# Side-chain swaps in a minibinder against YbaB

A largely helical protein surface that mixes apolar and charged side chains poses a chemical problem: a binder must cover hydrocarbon without stranding polar groups away from water. The target here was such a surface on the nucleoid-associated protein YbaB from Pseudonocardia, and the binder was a 63-residue minibinder. All structures and changes in binding were predicted, and none was measured.

Target sequence: MERPHTSAVPPAGTWLEEYRERVEQIRARAEAARARIATVTATARTRDGAVVVTVDQSGHLTGLSIGVRADDMPRARLAETVLRLAGEAAADVAGQVEKIMEPLISGAGR

Starting binder sequence: MFIDYLPWYKPIIANIKRMSKSQFEVLVEELENEMRKSEPDISEEEIEKVRKKLEKAYKKAHR

The two are predicted to dock like this:
């Protein structure tokens, strides 16, 4: 049922104000999610810890540690190991980002 | 596709049926901003193609 008029001229823009407030809340939540995503990192390492790789939220390499236990690795094997760990860390980041984003979308609409 | 690296793309697709129009609009705007930042040479035509694809998917999901 529709609202009766409470005055000679209904308040202008009330539904626009409610819409703007809803959109602003969504933007604020998206900004908060972006801030959380900006701090996301992931680390992957070999079983013995000889090679450790860290990436940021976009999968960009931000840390690489090659310890003395890697001294016996041929250079080609070391390079392959770094690439594998970077891939694993990037997948970890993608999963973390999905977890941050999902409540924003599905939970906020309830 | 490079949009698969962008944090907003997969969540939009996965949740499109549950999104309000307001949520959809805001999140698509965020995706467009990410596209411009991640691919500086991207044309506005390519961005519009992605937006139109998402708008069709939204309409279909909310028929």
């Amino acid at each position: 049922m529709e609202r009766p008029h409470t005055s000679a001229v209904p308040p202008a823009g009330t539904w626009l104000e409610e819409y703007r407030e809803r959109v602003e809340q969504i933007r604020a939540r998206a900004e908060a999610a972006r801030a959380r995503i900006a701090t996301v990192t992931a680390t992957a390492r070999t079983r013995d810890g000889a090679v450790v790789v860290t990436v940021d939220q976009s999968g960009h390499l931000t840390g690489l540690s090659i310890g003395v236990r890697a001294d016996d690795m041929p250079r080609a094997r070391l390079a392959e190991t770094v690439l594998r760990l970077a891939g694993e860390a990037a997948a970890d980041v993608a999963g973390q980002v999905e977890k941050i984003m999902e409540p924003l979308i599905s939970g906020a609409g309830r | 596709m490079f949009i698969d690296y962008l944090p907003w793309y997969k969540p939009i697709i996965a949740n499109i049926k549950r999104m309000s129009k307001s949520q959809f609009e805001v999140l698509v705007e965020e995706l467009e901003n990410e596209m411009r930042k991640s691919e500086p040479d991207i044309s506005e035509e390519e961005i519009e193609k992605v937006r139109k694809k998402l708008e069709k998917a939204y309409k279909k999901a909310h028929r």

Each trial made one swap in the running best, initially the starting design, and was compared with it.

## The binder's helices

Trial 1 made the swap N15I in helix 1, where no contacts could be assigned because the starting design had no reliable placement on the target. Predicted binding was weaker. The variant's placement was also uncertain, leaving the loss unexplained.

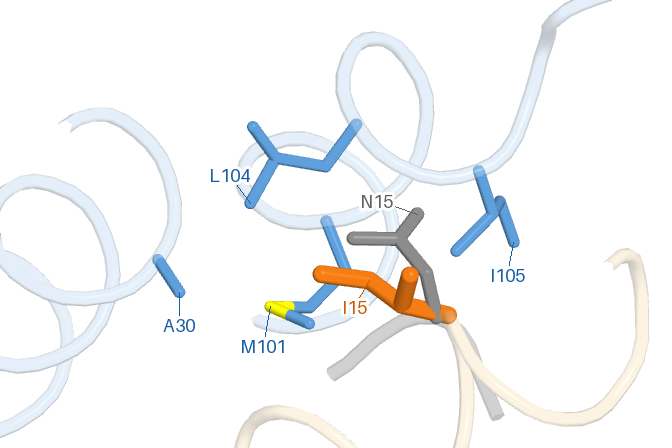
N15I near target A30, M101, L104 and I105, with the old binder overlaid on the new pose (old side chain gray, new orange, target residues blue). Each close-up shows one of several predicted models, with close polar atoms joined by dashes; some don't hold up in repeat predictions, and the text doesn't count them.

Trial 2 introduced L27F in helix 2, where the leucine's partners were likewise unknown. The variant was inferior by the score, and no dependable pose emerged to show why.

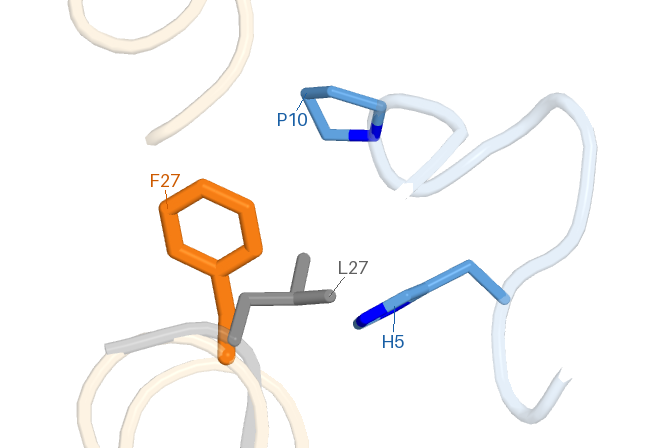
L27F near target H5 and P10, with the old binder overlaid on the new pose.

In trial 3, E29Y replaced a helix 2 glutamate, also without defined contacts, with an aromatic residue. The swap was predicted to destabilize the complex, whose geometry remained unresolved.

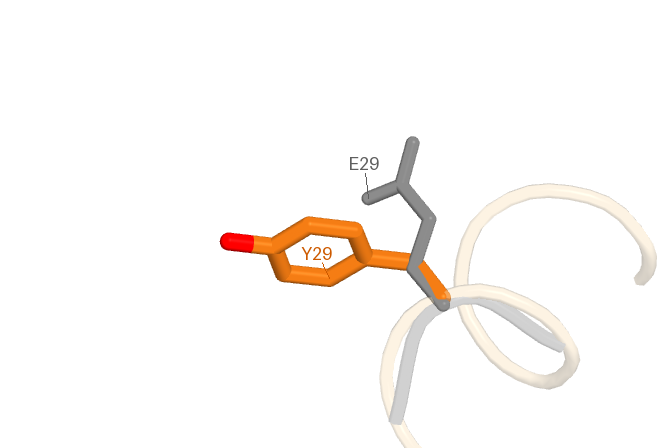
E29Y, with the old binder overlaid on the new pose and no target residue close enough to draw.

## The middle of helix 2

Trial 4, E30N, exchanged another glutamate with unknown partners for a shorter, neutral amide. Predicted binding was essentially unchanged and the pose still uncertain, so the starting design was retained.

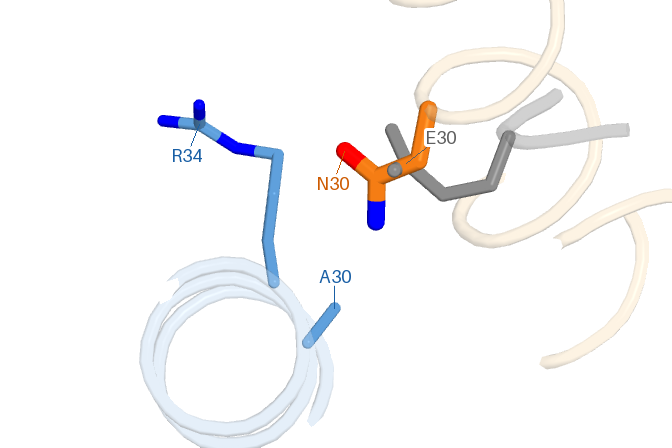
E30N beside target A30 and R34.

Trial 5 replaced the same glutamate with a small apolar residue, E30V. Predicted binding was stronger, and the variant became the running best. The binder now had a defined pose, in which its V30 only grazed target A30. Since asparagine had not helped, apolar character probably mattered more than loss of charge, although so light a contact did not fully explain the gain.

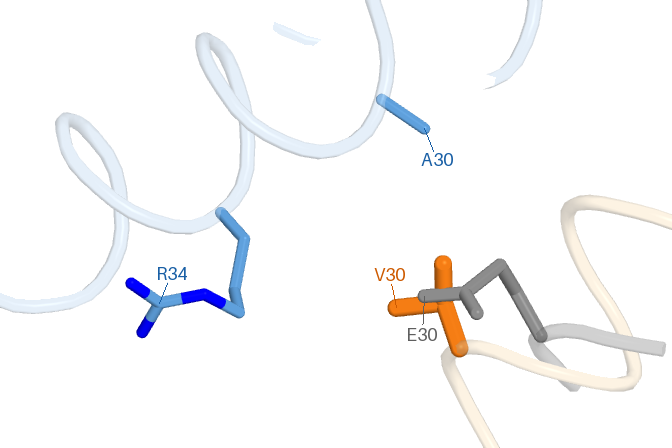
E30V beside target A30 and R34.

Trial 6, V26F, enlarged a binder valine that rested against target I26 and R27. The result was inferior by the score. The binder could no longer be placed reliably, suggesting that the ring did not fit where valine had.

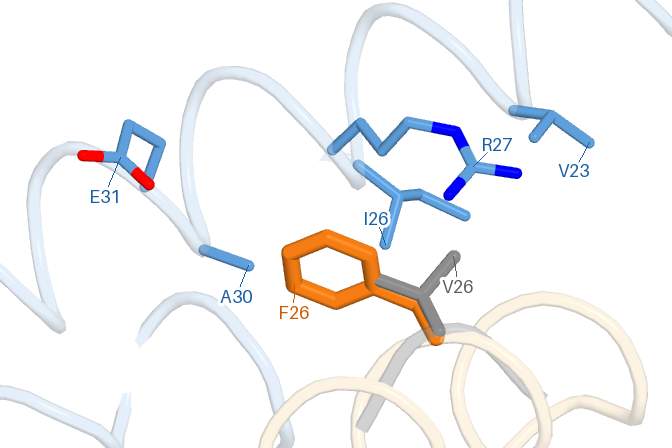
V26F overlaid on the earlier pose, with target V23, I26, R27, A30 and E31.

## Around the junction of the binder's helices

Trial 7 made S22E early in helix 2, where the serine lightly brushed target Y19, R22, V23 and I26. This swap was predicted to stabilize the complex and was carried forward. The glutamate lay against target Y19 and formed a salt bridge with target R22, so its reach and its charge may both have contributed.

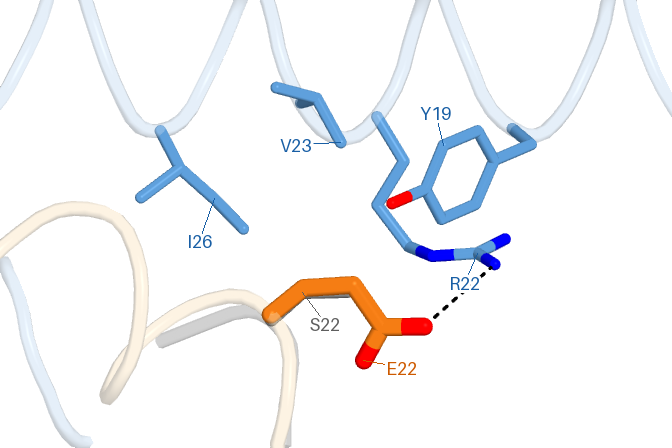
S22E among target Y19, R22, V23 and I26.

In trial 8, R18V removed a helix 1 arginine that paired with target E102 and leaned on target I105. Predicted binding weakened. Valine kept only marginal contact with I105, and the lost salt bridge and shorter reach were the likely causes.

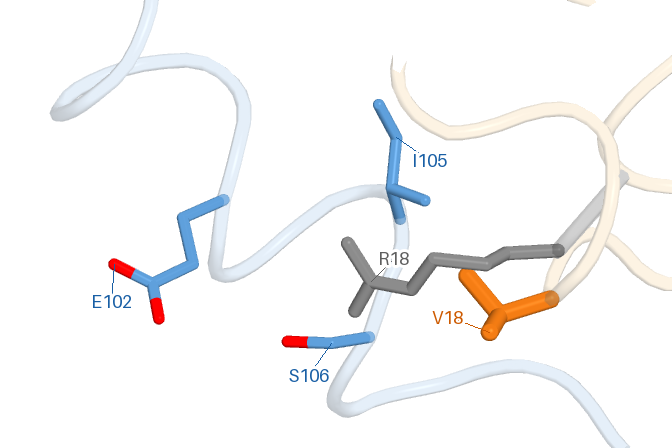
R18V near target E102, I105 and S106.

Trial 9, E22N, replaced the binder glutamate that engaged target Y19 and R22. The variant was far inferior by the score. Like the original serine, asparagine merely skimmed target Y19, R22, V23 and I26, apparently supplying neither a charge pair nor useful packing.

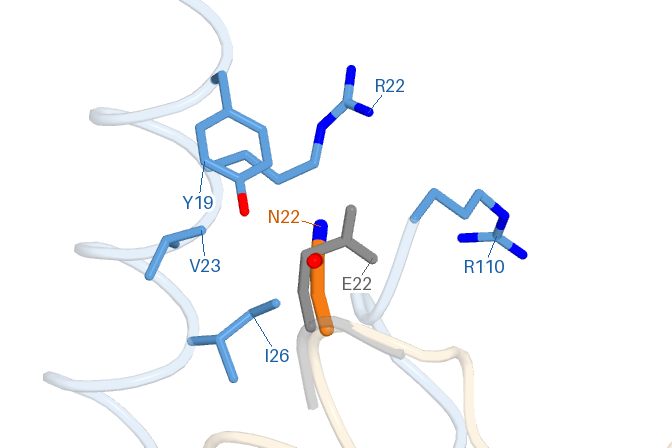
E22N among target Y19, R22, V23, I26 and R110.

Trial 10 exchanged that glutamate, still in contact with target Y19 and R22, for a branched hydrocarbon, E22I. Predicted binding strengthened, making this the running best. Isoleucine nestled against target Y19, R22, V23 and I26, and binder D4 gained a backbone hydrogen bond to target S58. Across the residues tried here, close packing seemed to matter most, and the salt bridge was dispensable.

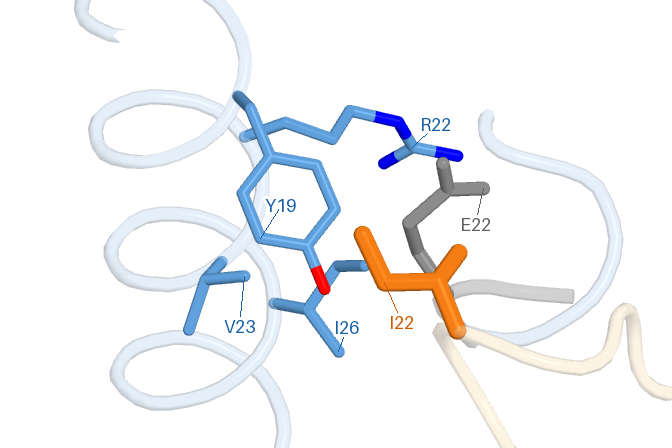
E22I among target Y19, R22, V23 and I26.

## Helix 1 and the neighbouring target loop

Trial 11, K10S, shortened a helix 1 lysine that lay against S58 in a target loop and hydrogen-bonded to its backbone. Predicted binding was much weaker. Serine made no persistent target contact, probably because it could not reach the loop.

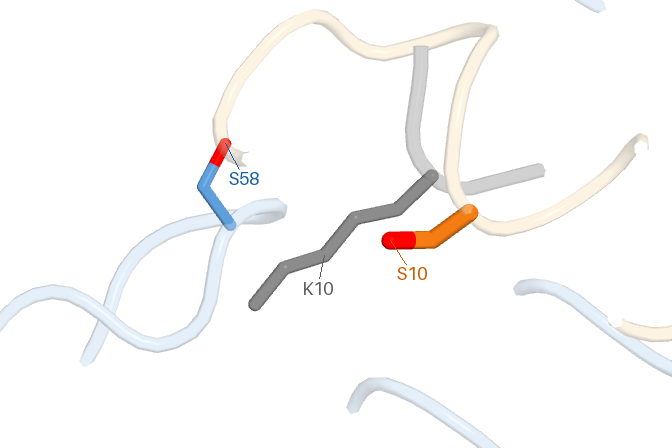
K10S near target S58.

Trial 12 put threonine in place of the same loop-bound lysine, K10T. The swap was predicted to destabilize the complex greatly. Threonine found no steady partner and the pose shifted, separating binder Y5, P7 and W8 from target H60, A38 and L104, respectively. The lysine may therefore have helped to position its neighbours.

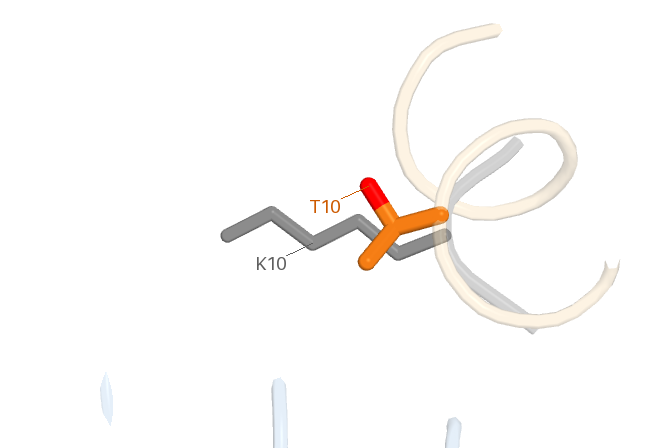
K10T, with the old binder overlaid on the new pose and no target residue close enough to draw.

Trial 13, N15L, altered a binder asparagine that sat against target M101 and I105. By the score, the variant was far inferior. Leucine touched the same residues, while binder W8 lost contact with target L104. These changes did not readily explain so large a penalty, but apolar neighbours were evidently no guarantee that an apolar swap would help.

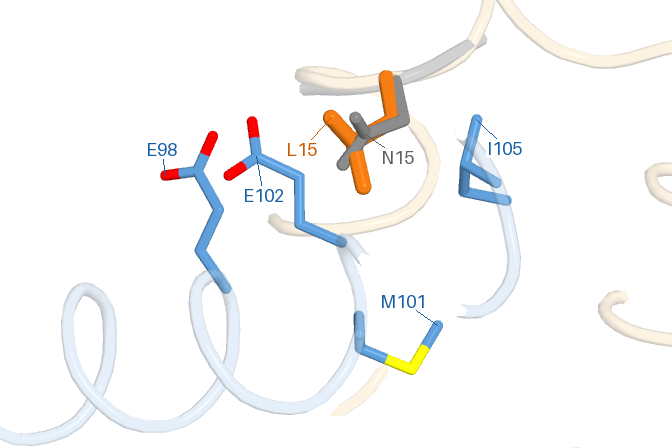
N15L near target E98, M101, E102 and I105, with the old binder overlaid on the new pose.

In trial 14, W8Y replaced the helix 1 tryptophan lodged among target A30, A33, R34, I37, M101 and L104. Much weaker predicted binding followed. Tyrosine still met A30, R34 and M101 and hydrogen-bonded to the A30 backbone, but no longer covered A33, I37 or L104. Binder P11 and N15 lost their respective contacts with target I37 and M101, while binder P7 gained I37 and binder Y5 gained a backbone hydrogen bond to target S58. The added hydrogen bonds apparently could not replace the broad indole surface.

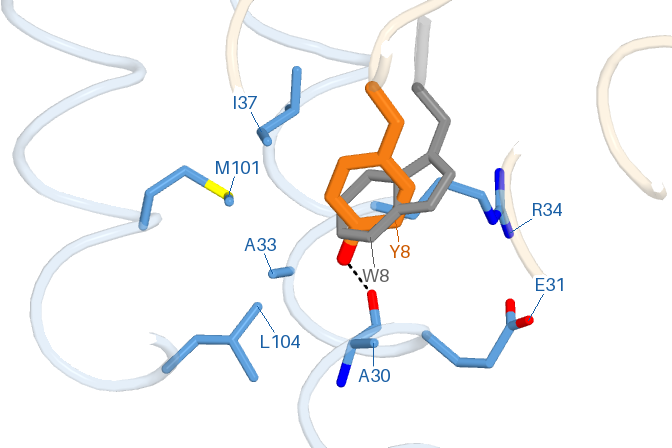
W8Y among target A30, E31, A33, R34, I37, M101 and L104.

Trial 15, K10L, substituted an apolar residue for the lysine bonded to target S58. The complex was predicted to be strongly destabilized. Leucine held no lasting target contact, binder D4 lost its bond to S58, and binder P7 traded target A38 and Q57 for I37. Hydrocarbon alone seemed unable to stand in for a long hydrogen-bond donor.

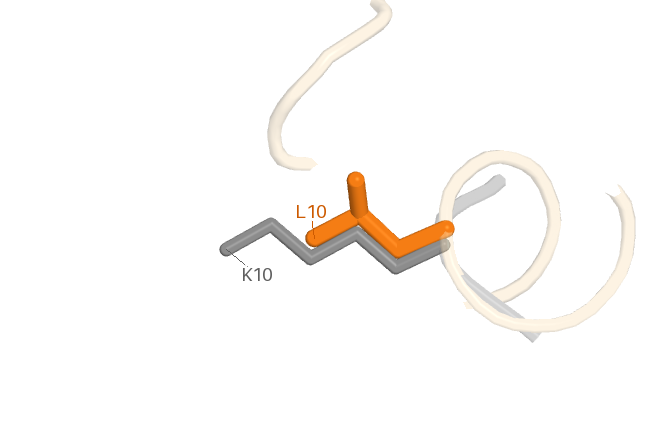
K10L, with the old binder overlaid on the new pose and no target residue close enough to draw.

## The apolar face and its polar rim

Trial 16 repeated L27F, now in a binder carrying V30 and I22, whose leucine touched target A30 and L104. The variant was superior by the score and became the running best. Phenylalanine spanned target I26, A30, M101, L104 and I105, and binder E34 came against target R34. This wider coverage presumably outweighed the loss of contacts from binder W8 to target L104 and from binder M19 and Q23 to target I105. The same swap had been unfavorable in trial 2, so the ring may have helped only once other residues had settled the pose.

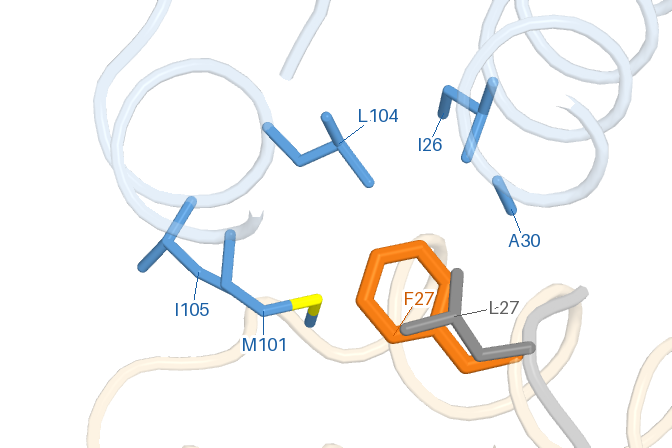
L27F among target I26, A30, M101, L104 and I105.

Trial 17, R18E, reversed the charge of the arginine that bridged to target E102 and lay along target I105. Predicted binding was far weaker, and no reliable pose remained. Repulsion from E102 was a plausible cause, consistent with the smaller penalty for neutral valine.

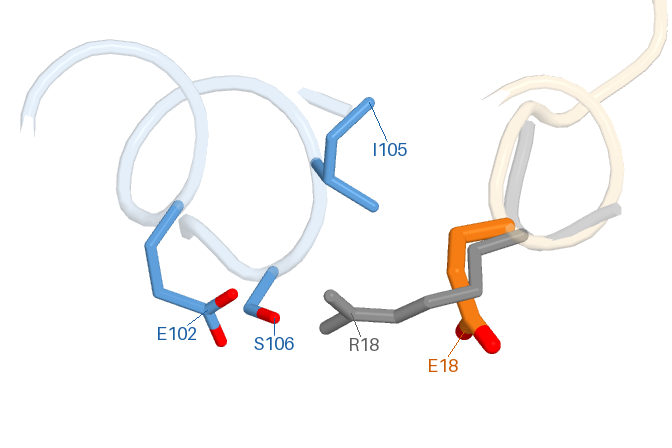
R18E overlaid on the earlier pose, with target E102, I105 and S106.

In trial 18, K10N placed an amide where lysine hydrogen-bonded to the target S58 backbone. It proved greatly inferior by the score. Asparagine can donate hydrogen bonds, yet it made no stable target contact, which again suggested a need for lysine's length.

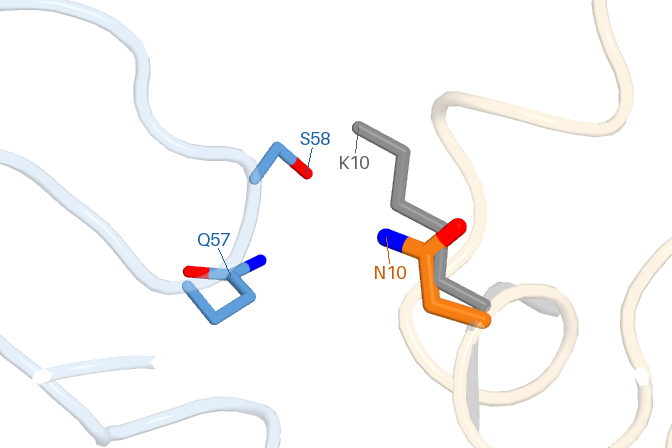
K10N near target Q57 and S58.

Trial 19, W8E, exchanged the tryptophan contacting target A30, A33, R34, I37 and M101 for an acidic residue. The swap was predicted to destabilize the complex severely, and the binder's placement became uncertain. A smaller, charged side chain was probably ill suited to this mostly apolar pocket.

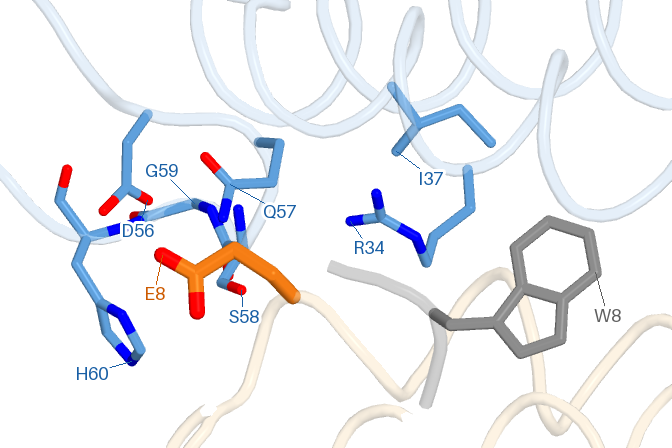
W8E overlaid on the earlier pose, with target R34, I37, D56, Q57, S58, G59 and H60.

## The interface as a whole

The best design overall came from trial 16 and differed from the start by S22I, L27F and E30V. It was far superior to the start by the score, and its interface was predicted with confidence.

Final binder sequence: MFIDYLPWYKPIIANIKRMSKIQFEVFVEVLENEMRKSEPDISEEEIEKVRKKLEKAYKKAHR

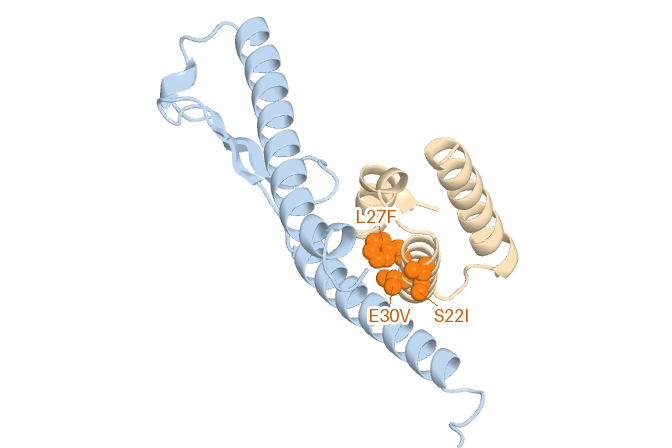
The final complex, with the target pale blue, the binder pale orange and side chains that differ from the start as orange spheres.

The predictions favored a binder with a fitted apolar face: tryptophan at position 8, isoleucine at 22, valines at 26 and 30 and, in that background, phenylalanine at 27. At the rim they favored long, basic side chains, with binder K10 reaching the target S58 backbone and binder R18 pairing with target E102. Binder E29 and E34 also formed modelled salt bridges with target R27 and R34, respectively, although neither was varied in the final background.

The predictions disfavored shortening binder K10, removing or reversing the charge of binder R18, and replacing binder W8 with a smaller ring or an acid. They also argued against short polar residues at binder position 22, a bulky ring at 26, and leucine or isoleucine in place of the asparagine at 15.